# Shaping a minibinder for an Actinomycetes integrase

The surface this binder covers is mostly helical, with a few loop residues alongside. It mixes positively charged arginines with aromatic rings and small side chains such as alanine, serine and glycine. It belongs to a site-specific integrase from Actinomycetes, and the sequence here may be just one domain of that protein.

The target sequence: MHDKRDEAVQVLIEEFLTSRATRKPSPHTQAAYRRDLVAVAALAAELATPPLPLDALSIEALSPRLMRAAFARFAADRAAASVGRAWSTWNGFFSFLVAEQVVAGNPMPAVGRPRAPLPVPKPLRGEDTPERL

The starting binder, 66 residues long: MSKKLKAAIEELESFVDDFKEELVKNPDRLDDHYEAVLEEFDLTDEEKAEFKAAYEKLKAKLKAQQ

The two are predicted to dock like this:
Amino acid sequence: MHDKRDEAVQVLIEEFLTSRATRKPSPHTQAAYRRDLVAVAALAAELATPPLPLDALSIEALSPRLMRAAFARFAADRAAASVGRAWSTWNGFFSFLVAEQVVAGNPMPAVGRPRAPLPVPKPLRGEDTPERL
Amino acid sequence: MSKKLKAAIEELESFVDDFKEELVKNPDRLDDHYEAVLEEFDLTDEEKAEFKAAYEKLKAKLKAQQ
Repeated sequence: MHDKRDEAVQVLIEEFLTSRATRKPSPHTQAAYRRDLVAVAALAAELATPPLPLDALSIEALSPRLMRAAFARFAADRAAASVGRAWSTWNGFFSFLVAEQVVAGNPMPAVGRPRAPLPVPKPLRGEDTPERL
Repeated sequence: MSKKLKAAIEELESFVDDFKEELVKNPDRLDDHYEAVLEEFDLTDEEKAEFKAAYEKLKAKLKAQQ
């Protein structure tokens, strides 16, 4: 038996997490990785054409364009550090898939990594704001 | 060491091990994971100071490997 065609993203996420667990398993780390992977995958499924349930999303659907759109949505209400961690996790996931020959290339460089904020939160000033503070 | 603090430090250490090649090339990327773990764990101020110290040590080790 071999059912390899367009494997579901959820299945591949679990294979990736299993590959990490054999080195130094940590339940908190596994949960964090899974959370970041599933959150962006769910957004990609919603943004697919046509939209899909997450459990129907295949790895072949995750084009650079779709990943860029999913990360843009993921970043809309999250801190840059959270997006950066998710980017690193997804980059590792696709590197694993390339090494396992599931995909031909890693699309994450084309998505772009958000810039880290400055160490001191610092808006110099707004564009046109008559600020009272 | 409390169970929460130990778990937070272990998560950060696991991230370093899992993404070491990337992090040696770009040590500042550890900052993202540090901040994310800090948000996920409800640490006391004393525990946050210990967590920060662990992070600083890990980041220094990464920079030394560049």

Nothing here was measured: every structure and outcome comes from computer prediction. The binder meets the target mainly through its first two helices. Each step makes one mutation in the best design so far and is judged against that design.

1. What does D32N do in the binder's second helix? The modelled interaction gets weaker. D32 rests against the target's A81 and G84 and forms a salt bridge with its R113. Asparagine has nearly the same shape but no charge, and the variant cannot be placed with confidence, which suggests that the charge matters. D32 stays.

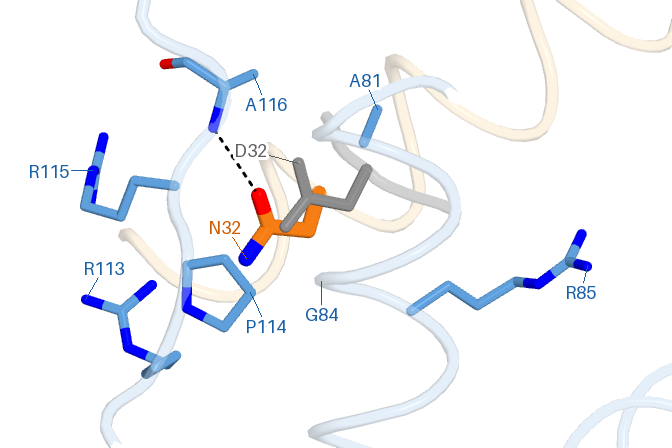
The binder's D32N near target A81, G84 and R113, with the old side chain in gray, the new one in orange and target residues in blue. Each close-up shows one of several predicted models, with close polar atoms joined by dashes; the text follows the consensus of the predictions, so the two can differ.

2. How does S14H fare in the first helix? It weakens the predicted interaction. The small serine sits against the target's T29, whereas histidine leaves the binder's position uncertain. Its ring may be a poor fit for this spot, and the mutation is dropped.

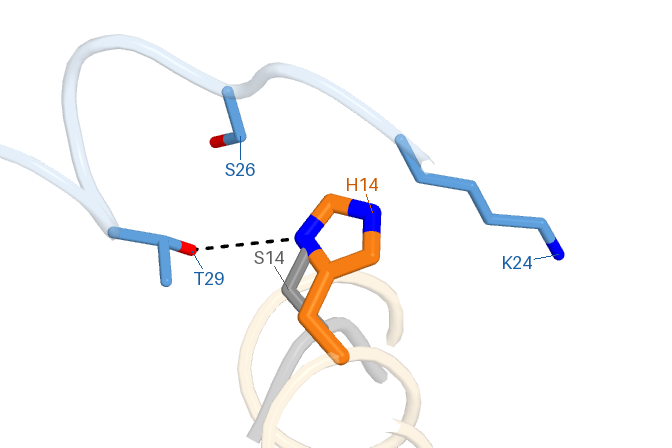
S14H on the binder, beside target K24, S26 and T29.

3. What about D32F, back in the second helix? The modelled interaction is weaker, and no reliable arrangement emerges. Phenylalanine could in principle cover the target's A81 and G84, but it adds bulk and cannot form aspartate's salt bridge with R113. The aspartate remains.

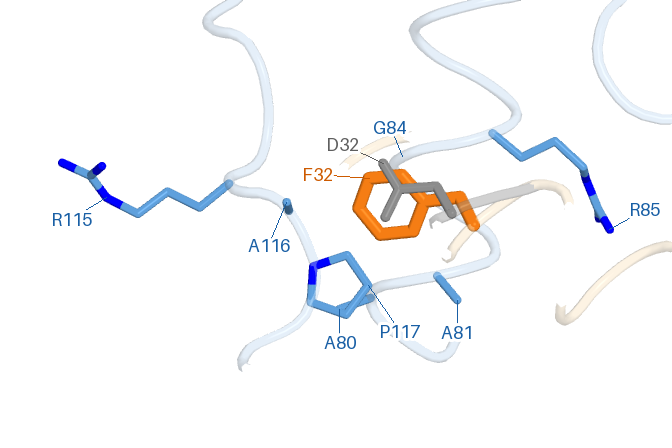
D32F on the binder, with target A81, G84 and R115 among its neighbours.

4. What follows from F19A in the first helix? The predicted interaction becomes much weaker. The phenylalanine ring lies across the target's Y33, S88, T89 and G92, a patch that alanine's methyl group is too small to cover. The variant has no dependable placement, so the ring is probably an anchor, and it stays.

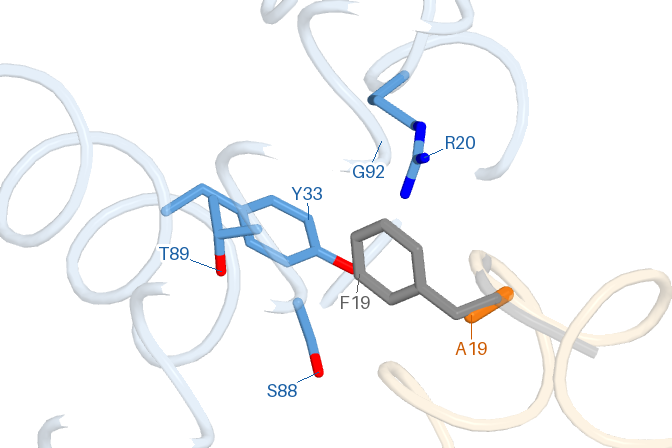
F19A on the binder, facing target Y33, S88, T89 and G92.

5. How does the second helix respond to E40K? With a far weaker modelled interaction. E40 makes salt bridges with the target's R35 and R85. Lysine brings a positive charge to those same arginines, and repulsion may be why the complex is no longer confidently predicted. The glutamate is retained.

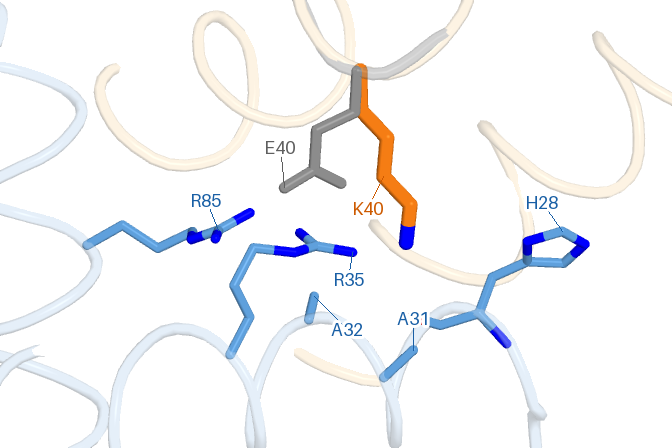
E40K near target R35 and R85, with the variant laid onto the earlier design's pose.

6. What does S14D do in the first helix? The modelled interaction gets stronger. Aspartate keeps serine's contact with the target's T29, adds one with P25, and hydrogen bonds to T29 and the backbone of S26. A short hydrogen bond acceptor seems to suit this loop and helix edge better than histidine's ring. Elsewhere, the binder's D17 gains a backbone hydrogen bond with target R23, while its F19 leaves T89, its F41 leaves H28, and its E22 stops hydrogen bonding to S88. S14D is carried forward.

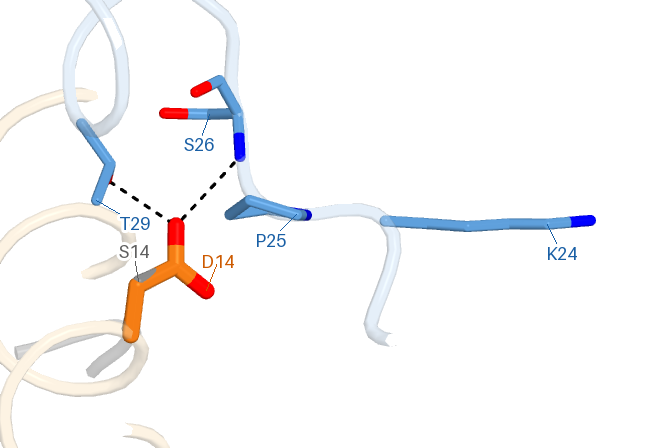
S14D on the binder, next to target P25, S26 and T29.

7. What comes of A36E in the second helix? The predicted strength is about the same. Alanine touches the target's R85, and glutamate also reaches A81 and S82, hydrogen bonding to the side chain and backbone of S82. However, the binder shifts, contacts rearrange along its first helix, and its E40 loses the salt bridge with R85. The gains and losses may cancel, and A36 stays.

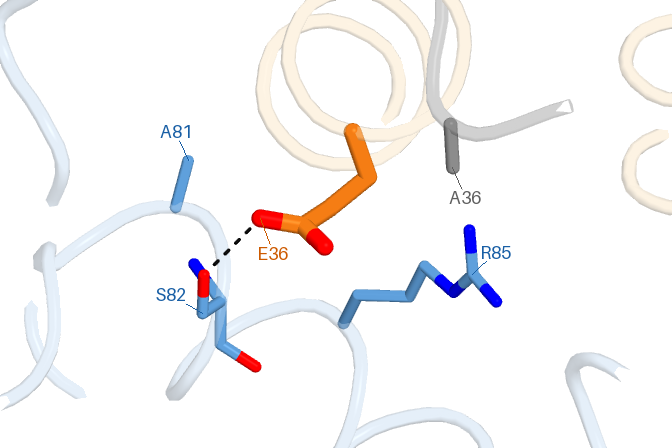
A36E on the binder, alongside target A81, S82 and R85.

8. And E35Q, one position earlier? The modelled interaction hardly changes. Both glutamate and glutamine lean on the target's A81, so this contact seems not to need a charge. The binder's F15 and F19 adjust their packing without any clear benefit, and the mutation is not kept.

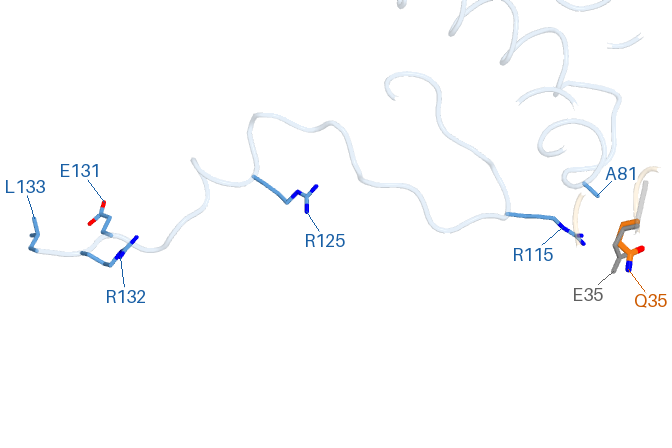
E35Q on the binder, with target A81 and R115 among the residues shown.

9. How does R29L play out in the second helix? It gives a weaker predicted interaction. The binder's R29 started near the like-charged R113 of the target, but in the best design so far it lies against W87. Leucine loses that contact and only grazes R113, while the binder's D32 comes away from G84. Removing the positive charge is evidently not enough, so leucine is set aside.

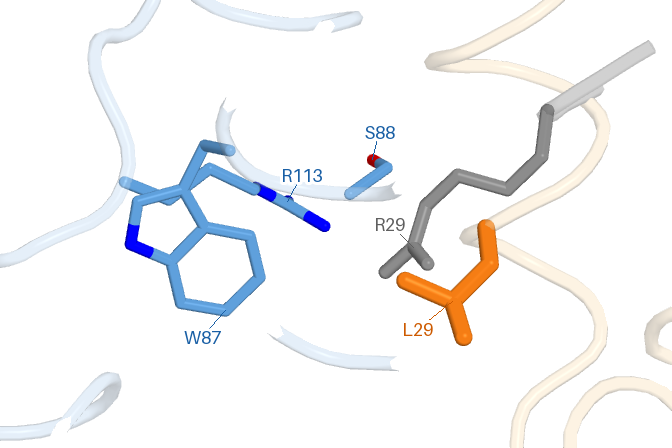
R29L on the binder, near target W87, S88 and R113.

10. What happens with F19Y in the first helix? The modelled interaction weakens. Phenylalanine now contacts the target's F16, Y33 and G92, whereas tyrosine touches Y33 and S88. The added hydroxyl may keep the ring from settling against F16 and G92. A new salt bridge between binder D18 and target R20 does not make up the difference, and F19 remains.

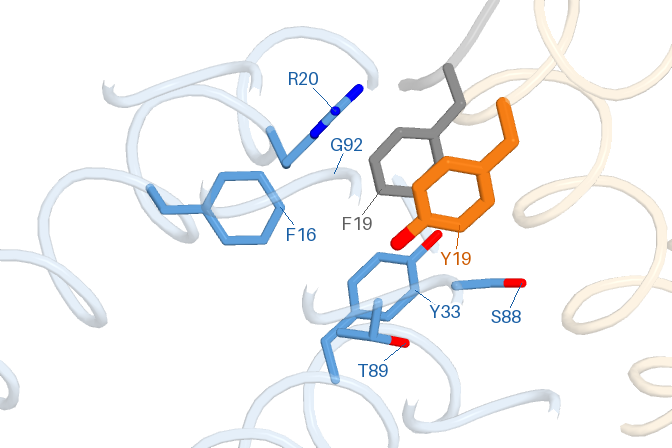
F19Y on the binder, among target F16, Y33, S88 and G92.

11. What is the effect of H33R in the second helix? The predicted interaction is far weaker. Histidine sits against the target's R85, so the mutation puts a long, positive side chain beside another. Repulsion or crowding could explain why the binder's placement becomes uncertain. The mutation is discarded.

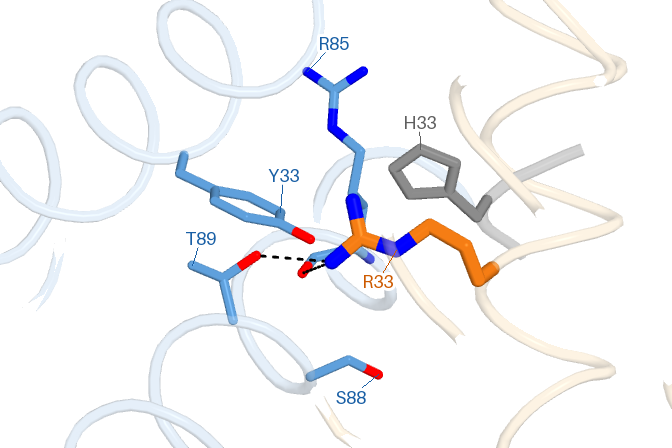
H33R on the binder, near target Y33, R85 and S88.

12. Where does R29Y, in the same helix, lead? To a stronger modelled interaction. Tyrosine trades arginine's contact with the target's W87 for packing against R113. An aromatic ring offers an arginine a broad, flat face, which may be what leucine lacked. The binder's F19 also regains target T89, and its F41 returns to H28. R29Y joins S14D in the best design so far.

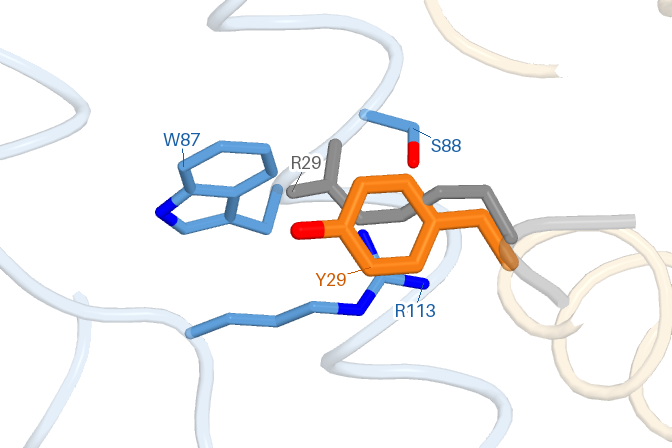
R29Y on the binder, beside target W87 and R113.

13. What does F41Q do in the loop after the second helix? The predicted interaction strengthens. Phenylalanine lies against the target's H28, while glutamine only brushes it, so the contacts do not explain the gain. A polar residue may simply sit more comfortably in this loop. F41Q is kept.

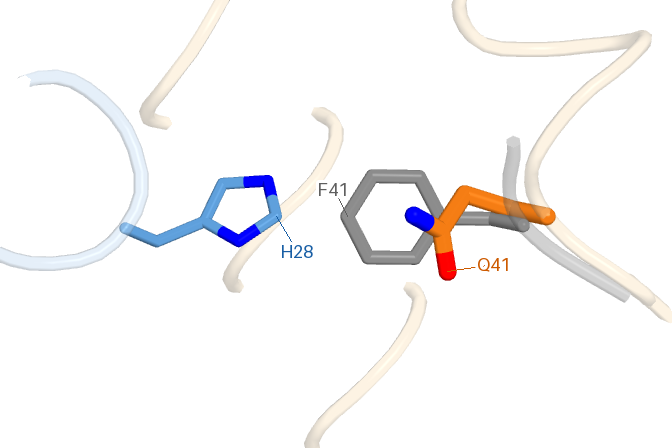
F41Q near target H28, with the old binder laid onto the new pose.

14. How does H33Q fare in the second helix? The modelled interaction grows stronger. Glutamine makes less contact with the target's R85 than histidine does and, unlike arginine, brings no positive charge to it. The binder's E11 loses a salt bridge with R85 and a hydrogen bond to H28, but its E10 meets target S26 and its D18 gains a salt bridge with R23. The benefit may come from this resettling of the first helix. H33Q is carried forward.

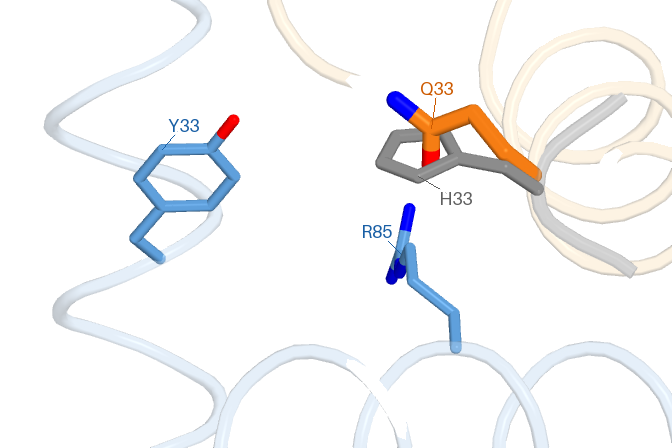
H33Q on the binder, near target Y33 and R85.

15. What about D32T in the second helix? It leaves the predicted interaction much weaker. Threonine still contacts the target's A81 and G84, but the salt bridge to R113 is gone, and the binder's F19 slips off T89 and G92. Asparagine, phenylalanine and threonine differ in shape yet all lack a negative charge, making charge the likely common cause. D32 stays.

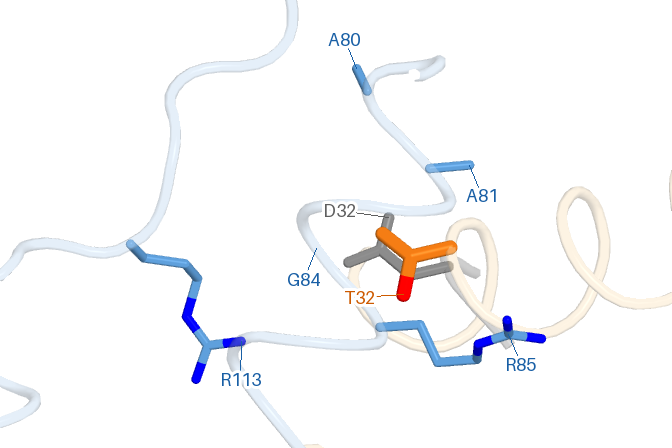
D32T on the binder, facing target A81, G84 and R113.

16. What does D18E do in the first helix? The modelled interaction gets far weaker. Aspartate lies against the target's R20 and Y33, has a backbone hydrogen bond with R20, hydrogen bonds to Y33 and forms a salt bridge with R23. Glutamate keeps only the packing, probably because its extra carbon carries the charge out of position. The binder's E10 also leaves target S26, and new bonds from its E11 to R85 and its D14 to S26 do not compensate. D18 is retained.

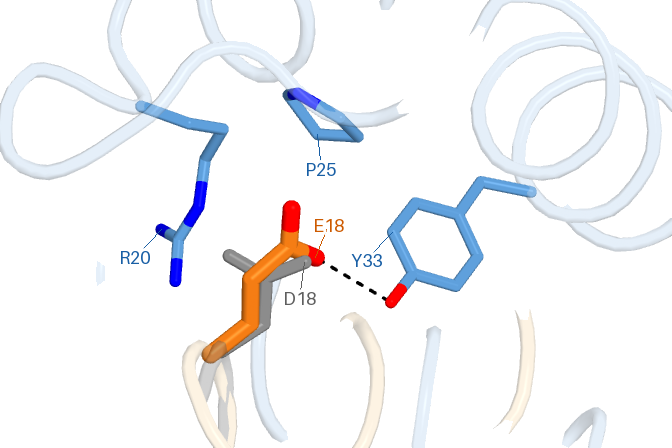
D18E near target R20, P25 and Y33, with the old binder laid onto the new pose.

The best design overall comes from step 14 and carries S14D, R29Y, H33Q and F41Q. Its interface is confidently modelled, and its predicted interaction is far stronger than that of the starting binder.

The final sequence: MSKKLKAAIEELEDFVDDFKEELVKNPDYLDDQYEAVLEEQDLTDEEKAEFKAAYEKLKAKLKAQQ

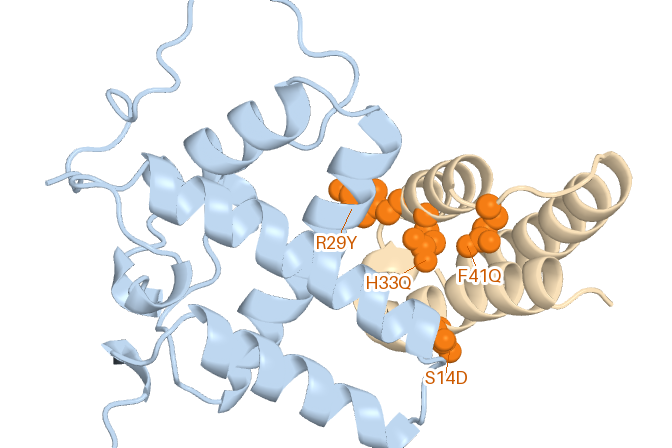
The final complex, with the target in pale blue, the binder in pale orange and the side chains that differ from the start as orange spheres.

For this target, the predictions favor well-placed acidic side chains around an aromatic anchor. On the binder's first helix, that means aspartate at 14 for the target's S26 and T29, aspartate at 18 for R20, R23 and Y33, and phenylalanine at 19 for the patch formed by F16, Y33, T89 and G92. On the second helix, they favor D32 and E40 to pair with the target's R113 and R85, and tyrosine at 29 to lie against R113. Neutral glutamine suits binder positions 33 and 41, while 35 and 36 each tolerate the one alternative tried.

The predictions argue against positive charge at binder positions 33 and 40 near the target's R85, an uncharged residue at 32, histidine at 14 and leucine at 29. Even close substitutes are disfavored at 18 and 19, where one extra carbon or hydroxyl is enough to weaken the modelled interaction.